Editing a minibinder against a Ceratina calcarata pheromone-binding protein

The target was pheromone-binding protein Gp-9-like isoform X1 from Ceratina calcarata.

Target sequence: MIASLTEMWSIPRNEVEVCTGQTKVTYDDFMLFVDVIQSEGENNDTVRKASCTLACCAQAQGTMSGTNINMAAVHNLITNSSAPHVVKPRLHIAVDTCAELVKNINDGCDKFLQFIMCVCDDKWKITSY

Starting minibinder: MSYEEITEEAKELLREMKERMKNGDKSPFSSYDIVEIVQLFLLFFILARIYEEIPEDASEEDLEEVKRYMEKILSRLREIINQ

Folding the sequences together gives this model.
């Protein structure tokens, strides 16, 4: 078991299943979501089910409340994680920066998507190196 | 592994997942497994960005620590995908 890699993610299995049941998300929806994050693909209705599912999981985790990102919870996850010490300060800055950038988005699913896209920044693209 | 080898492995894992989904091989994965896979890819992408933006005055050991963490993510992904 790799609990240390998923410290930022400690949602009971049944709550994940509630979220996937609510959105009717499919495996294809999730793979499309990963493509959008990796490659700056379309961030519209085609990824909405995955975005809503992950936002639901964030709400269950306590990192979102309604459409608001719970920044104290996000920072606590980073602080308590097993991430390398050189990474944590950059993560703290990234999440603050990205939360400000998305603050005016009023839809929880869209806000989650744009927040994650901002944190992930598609410029790391494997093929562009 | 070099950084380039680590990122190539991630690209191969993503390609394998897409192929299995097109071929109907996705039935072994629970909803929880798929969400975990997505979370691990997201964490991997975040770490890749951070690795590329670490200042040049960072120690070689700090850079190796980040690469080892990324390798652990790949290892867990491979474990889930190969179940």
């Amino acid at each position: 078991m790799i609990a240390s890699l998923t410290e930022m993610w400690s949602i009971p299995r049944n709550e994940v299943e509630v979220c996937t049941g609510q959105t009717k998300v499919t495996y294809d929806d999730f793979m499309l979501f990963v493509d959008v994050i990796q490659s700056e693909g379309e961030n519209n209705d085609t990824v909405r089910k995955a975005s809503c599912t992950l936002a639901c999981c964030a709400q269950a985790q306590g990192t979102m409340s309604g459409t608001n990102i719970n920044m104290a919870a996000v920072h606590n996850l980073i602080t308590n994680s097993s991430a390398p010490h050189v990474v944590k300060p950059r993560l703290h800055i990234a999440v603050d920066t990205c939360a400000e950038l998305v603050k005016n988005i009023n839809d929880g699913c869209d806000k989650f998507l744009q927040f994650i896209m901002c944190v992930c920044d598609d410029k790391w693209k494997i093929t562009s190196y | 592994m070099s950084y380039e080898e680590i990122t190539e492995e991630a690209k191969e894992l993503l390609r394998e997942m897409k192929e299995r989904m097109k071929n109907g091989d996705k039935s072994p994965f629970s909803s929880y497994d798929i969400v975990e896979i997505v979370q691990l890819f997201l964490l991997f992408f975040i770490l890749a960005r951070i690795y590329e933006e670490i200042p040049e005055d960072a120690s070689e050991e700090d850079l190796e620590e980040v690469k080892r963490y990324m390798e652990k993510i790949l290892s867990r992904l491979r474990e889930i995908i190969n179940q």

All structures and outcomes here are computed predictions, and none has been tested at the bench.

The first trial made the binder edits S31N/L42I. S31 had rested against the target's T20, and L42 against its F33, I37 and I116. The pair was predicted to stabilize the complex and became the baseline. N31 hydrogen-bonded to target E17 and T20, while I42 kept the leucine's partners. Either the added polar contacts or a better fit of the branched side chain could have been responsible.

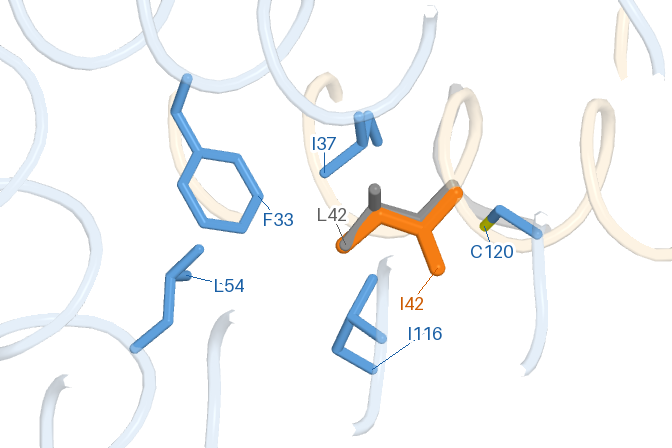
L42I among target F33, I37 and I116, with the old side chain gray, the new one orange and target residues blue. Here and below, any dashes link polar atoms that lie close in one sampled model; the text follows the consensus of the predictions, so the two can differ.

Trial 2 was V38M/F44V/Y69F. V38 had touched target F30, F33 and V34, F44 had no steady partner, and Y69 hydrogen-bonded to target S82. With these edits, the binder's modelled hold loosened, and they were dropped. M38 lost F33, and F69 kept its packing but lacked the hydroxyl for the hydrogen bond. Both losses may have mattered.

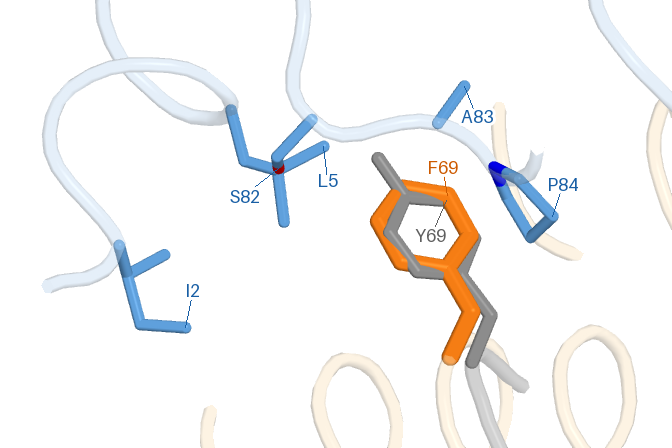
Y69F beside target L5, S82, A83 and P84.

Trial 3 combined K11A/L40S/F45L. K11 and L40 had only grazed the target, whereas F45 lay against its V34, I37, Q38 and C120. Predicted binding tied with the baseline, which stayed. L45 traded target V34 for W124, and the other two remained peripheral, suggesting that a smaller hydrophobic residue could serve at 45.

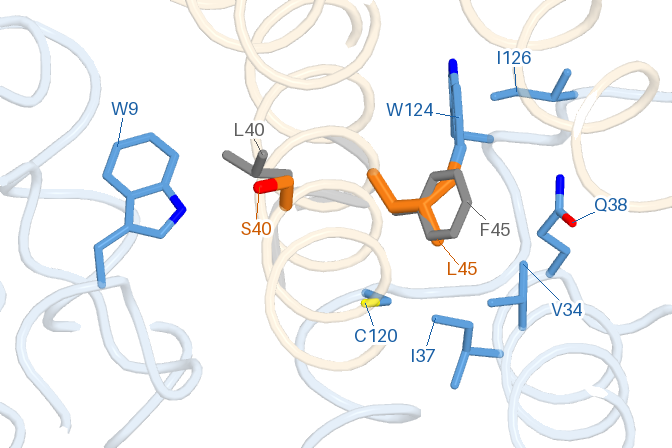
F45L and L40S with target W9, I37, Q38, C120 and W124.

Trial 4 introduced Q39K/I50E/P55F. Q39 had contacted target W9, I50 sat on target V87, R90 and L91, and P55 brushed that same arginine. The computed stability of the complex was about unchanged, and the edits were not kept. K39 hydrogen-bonded to the W9 backbone, E50 formed a salt bridge with R90 but left L91, and F55 found no partner. The polar gains perhaps just offset lost packing and the cost of shedding water.

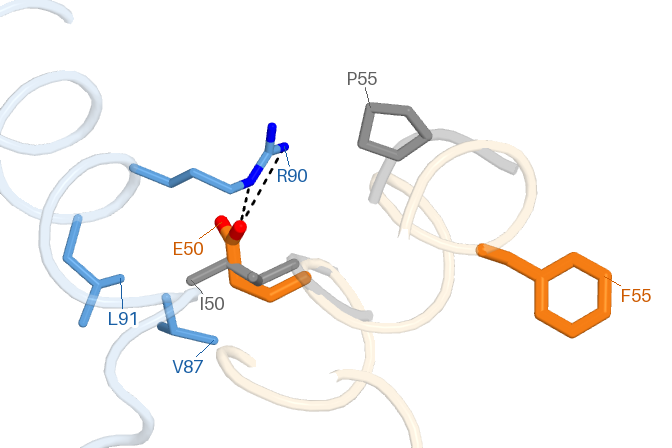
I50E and P55F near target V87, R90 and L91.

Trial 5 was K18H/L47I/E52K. K18 had lain on target M31 and formed a salt bridge with D35, L47 touched target V87, and E52 skimmed target I126. With these edits in place, the predicted hold tightened, giving a new baseline. H18 kept M31 and hydrogen-bonded to D35, I47 drew back from V87, and K52 had no lasting contact. These contacts did not explain the gain.

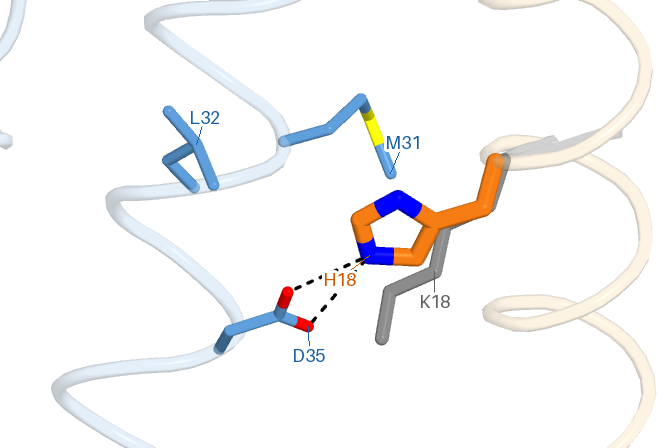
K18H beside target M31, L32 and D35.

Trial 6 shortened three side chains with E36A/I42V/I47V. I42 had nestled among target W9, F33, I37 and I116, while E36 and I47 only just reached target T6 and V87, respectively. In predicted binding it was a draw, so the baseline stood. V42 lost F33 and I37, and the other two fell out of contact. Position 42 apparently tolerated a slightly smaller branched residue.

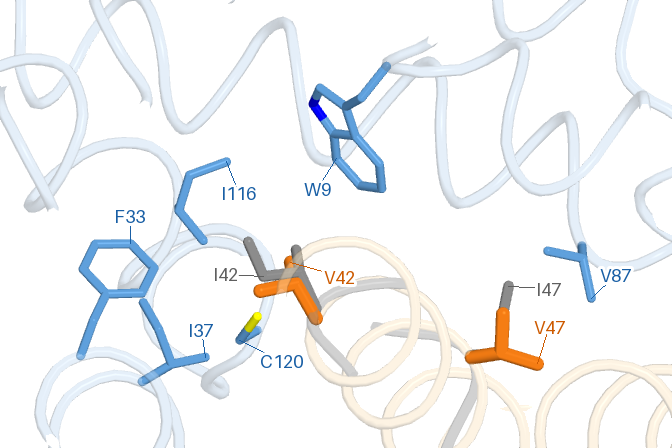
I42V and I47V with target W9, F33, I37, V87 and I116.

Trial 7 made K11R/K26Y/I46A. K11 had grazed target Q38, K26 leaned on target Y27, and I46 pressed against target V119 and C120. The set stabilized the modelled complex and was carried forward. R11 and Y26 kept the same partners, A46 made only light contact, and binder V38 now reached target L54. Less bulk at 46 may have let the binder's second helix settle closer, although no edit was tested alone.

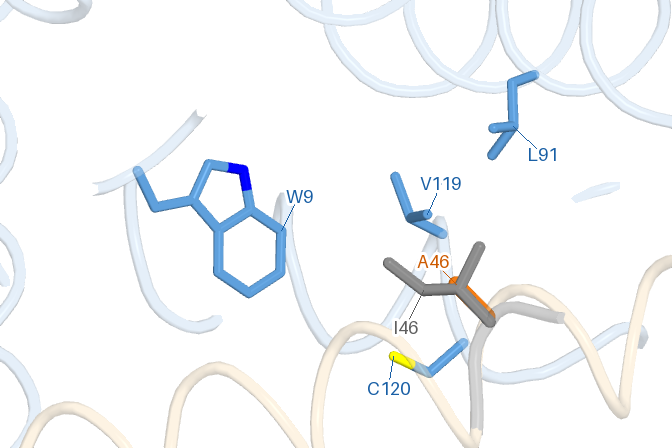
I46A facing target W9, L91, V119 and C120.

Trial 8 was H18W/I54Q/P55Y. H18 had touched target M31 and hydrogen-bonded to D35, I54 lay on target V86 and R90, and P55 was marginal. With these edits, the expected hold weakened, and the baseline stayed. W18 added packing against target L32 but lost the hydrogen bond, Q54 left V86, and Y55 made no steady contact. The added aromatic surface probably did not repay those losses.

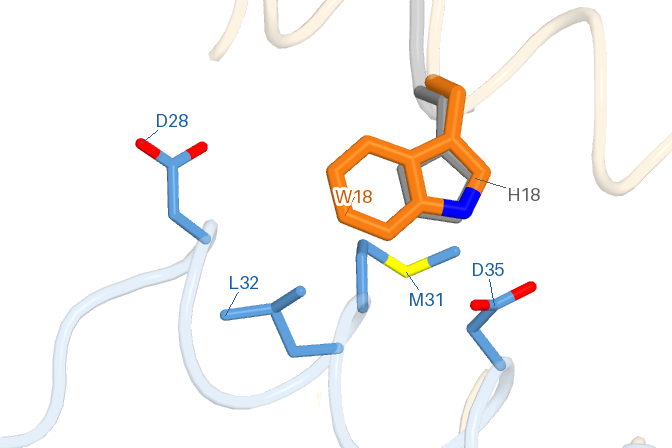
H18W beside target M31, L32 and D35.

Trial 9 brought M21Y/S30I/I37V. M21 had rested on target Y27, while S30 and I37 scarcely met the target. The predicted advantage went to the baseline. Y21 spread onto target D28 and M31, the other two lost contact, and binder M17 came off M31. The ring may have crowded its neighbors on the first helix.

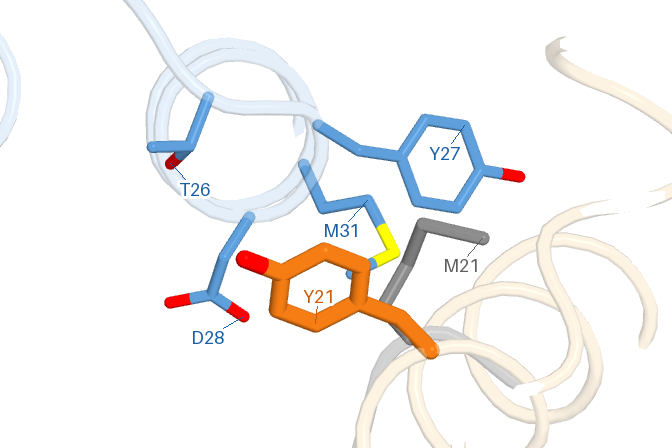
M21Y near target Y27, D28 and M31.

Trial 10 was M17R/N31I/Y32D. M17 had touched target M31, N31 hydrogen-bonded to target E17, T20 and Y27, and Y32 lay along target R13. The combination was predicted to destabilize the complex severely and was discarded. R17 left M31, I31 made none of those hydrogen bonds, and D32 sat near the like charge of target E17. Binder H18 lost its contacts too. Repulsion and lost packing plausibly compounded the missing bonds.

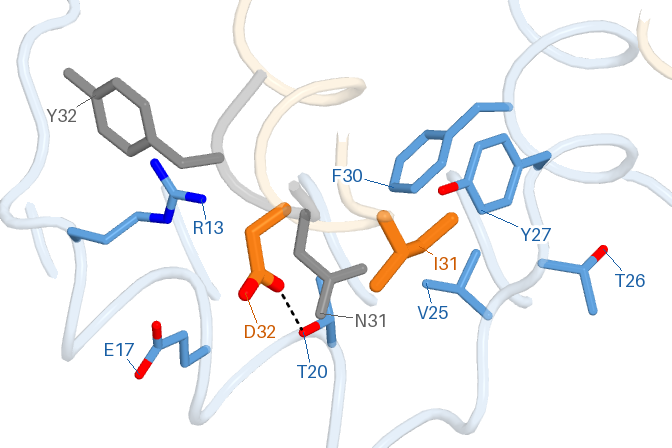
N31I and Y32D with target R13, E17, T20 and Y27.

Trial 11 combined L14N/L40A/E65D, at residues that had touched target V34, T6 and P84, respectively. The computed hold stayed about level, and the baseline was retained. N14 exchanged its packing for a hydrogen bond to target D35, A40 retreated from T6, and D65 kept P84. These positions seemed forgiving.

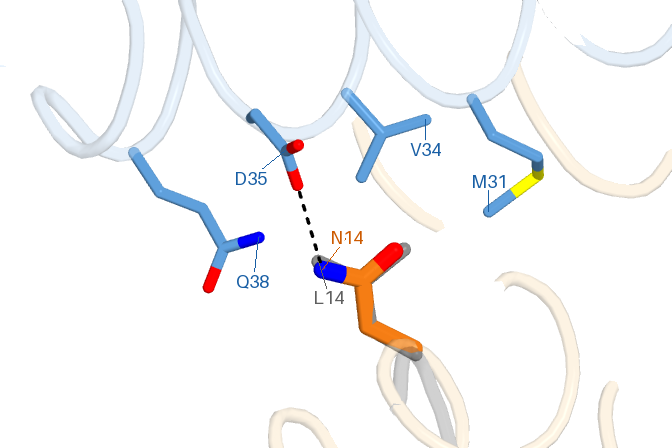
L14N near target V34, D35 and Q38.

Trial 12 made L40I/E53F/D62E. L40 had contacted target T6, E53 brushed target R90, and D62 sat on target V86. Predicted binding favored the baseline by a wide margin. I40 lost contact and E62 kept V86, while F53 lodged among target V87, R90, L91, V119 and W124. The binder shifted, breaking its hydrogen bonds from F29 to target Y27 and from N31 to target E17. Accommodating the ring may have pulled the far end of the helix out of place.

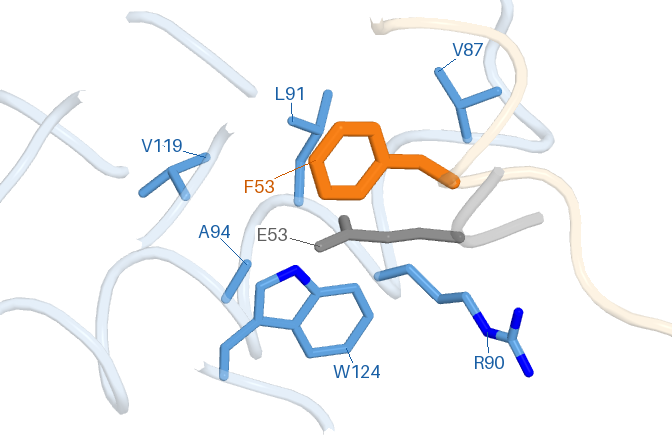
E53F among target V87, R90, L91, V119 and W124, with the old binder laid onto the new pose.

Trial 13 was V38I/I42W. V38 had met target F30, F33, V34 and L54, and I42 the adjoining W9, F33, I37 and I116. The pair destabilized the modelled complex and was dropped. W42 reached target L54, F112 and C120 but left W9 and I37, while I38 kept only F30 and F33. Binder L14 and M17 also lost their partners, so the extra bulk probably propped part of the interface apart.

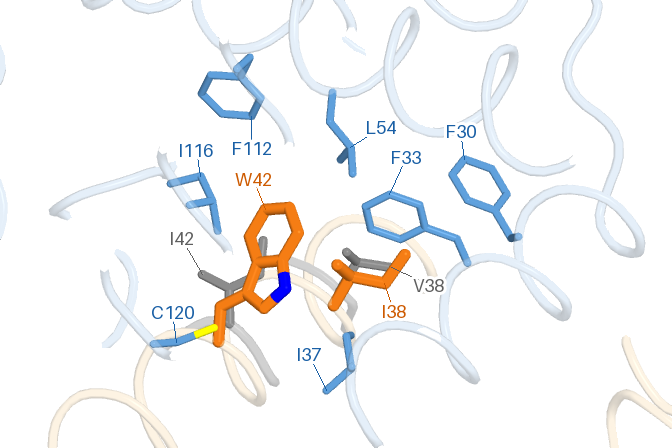
I42W and V38I with target F30, F33, L54, F112 and I116.

Trial 14, N31S/I50V, restored the original serine. N31 had been bonded to target E17, T20 and Y27, and I50 covered target V87, R90 and L91. With both edits, the predicted hold was much the same, so the baseline remained. S31 kept only the backbone bond to Y27, V50 kept its partners, and binder R49 gained target W124. The asparagine's side-chain bonds thus looked dispensable, unless gains elsewhere masked their loss.

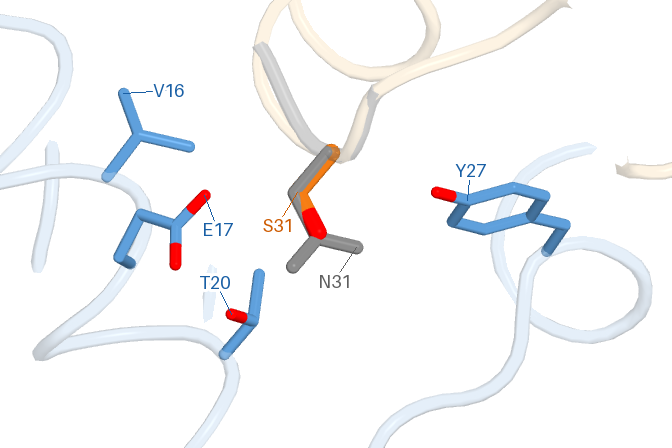
N31S beside target E17, T20 and Y27.

Trial 15 introduced I34L/A46E/I73L. I34 had lain on target Y27 and F30, A46 lightly touched target V119 and C120, and I73 met target L5. The baseline kept a large advantage in computed binding. Both leucines retained the old partners, but E46 pushed against target L91 and V119, and binder V38 lost target L54. A longer, charged side chain in that greasy spot was the likeliest culprit, though it was not isolated.

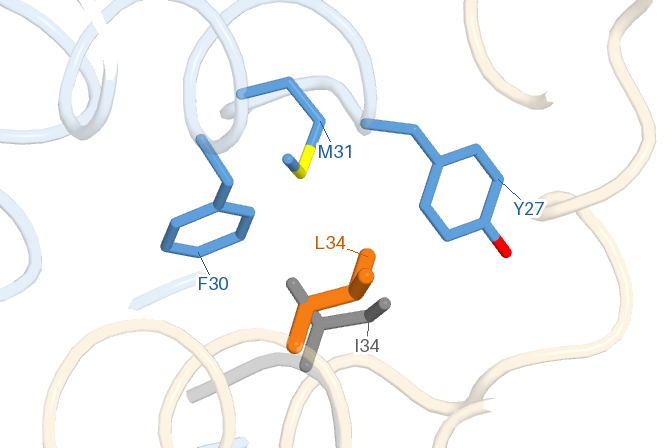
I34L against target Y27, F30 and M31.

Trial 16 was I42R/P55V. I42 had occupied the patch formed by target W9, F33, I37 and I116, and P55 grazed target R90. The edits greatly destabilized the predicted complex and were not kept. R42 touched only target I116 and C120, V55 had no steady partner, and binder M17 lost target M31. Since other replacements at 55 had also lost contact without so large a penalty, burying a charge at 42 was the more probable cause.

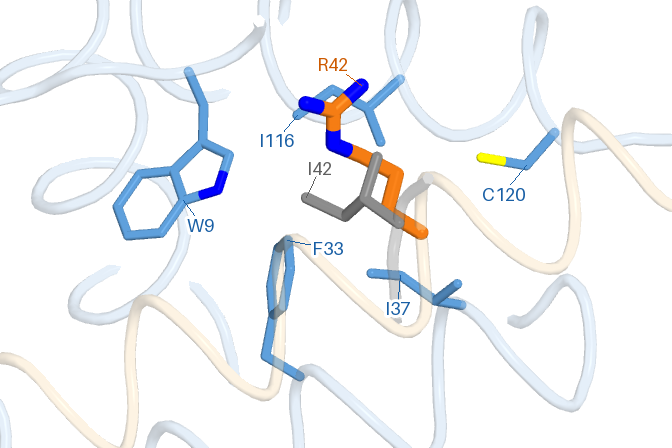
I42R among target W9, F33, I37, I116 and C120.

Trial 17 combined H18K/F29Y/Y32L. H18 had hydrogen-bonded to target D35, F29 used its backbone to bond to target Y27, and Y32 touched target R13. With these edits, the modelled hold was about as firm, and the baseline stood. K18 regained its salt bridge, and Y29 and L32 preserved the old contacts. Lysine and histidine seemed about equally suitable at 18, casting doubt on K18H as the source of the gain in trial 5.

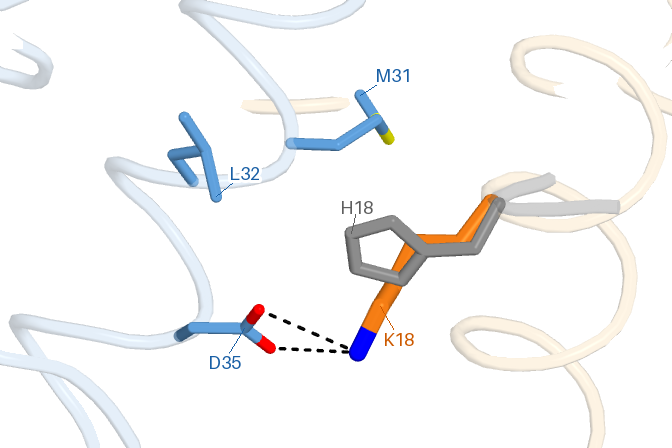
H18K beside target M31, L32 and D35.

The best design was the one from trial 7, carrying K11R/K18H/K26Y/S31N/L42I/I46A/L47I/E52K. It was predicted to bind far better than the starting design, with a confidently modelled interface.

Final sequence: MSYEEITEEARELLREMHERMKNGDYSPFSNYDIVEIVQLFILFFAIARIYKEIPEDASEEDLEEVKRYMEKILSRLREIINQ

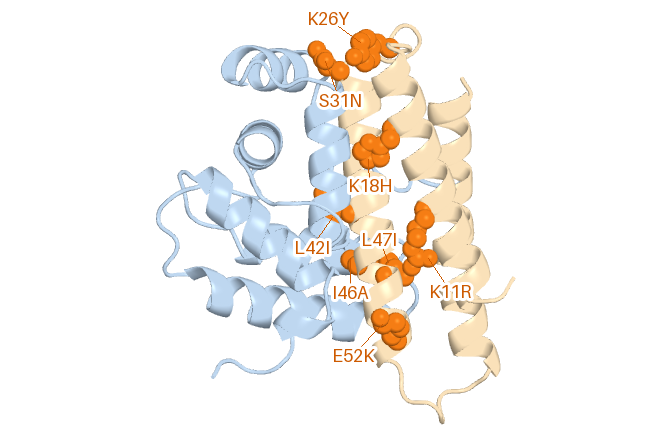
The final complex, with the target pale blue, the binder pale orange and side chains that differ from the start as orange spheres.

For this target, the predictions favored a second helix of modestly sized hydrophobic residues laid across target W9, F30, F33, I37 and I116. That meant valine at binder position 38, isoleucine or valine at 42, phenylalanine or leucine at 45, and a small residue such as alanine at 46. Around this core, they favored binder M17 and M21 against target M31 and Y27, histidine or lysine at 18 facing target D35, and asparagine or serine at 31, with the backbone bonds to target Y27 intact. Binder I50, I54 and Y69 covered the target's stretch from S82 to L91, with valine or glutamate also tolerated at 50.

The predictions disfavored designs with a charge at binder positions 42 or 46, large rings at 18, 21, 42 or 53, or an acid at 32 near target E17. Because every trial combined edits, each of these preferences remained an inference. Extra local contact repeatedly failed to improve predicted binding when contacts elsewhere along the interface gave way.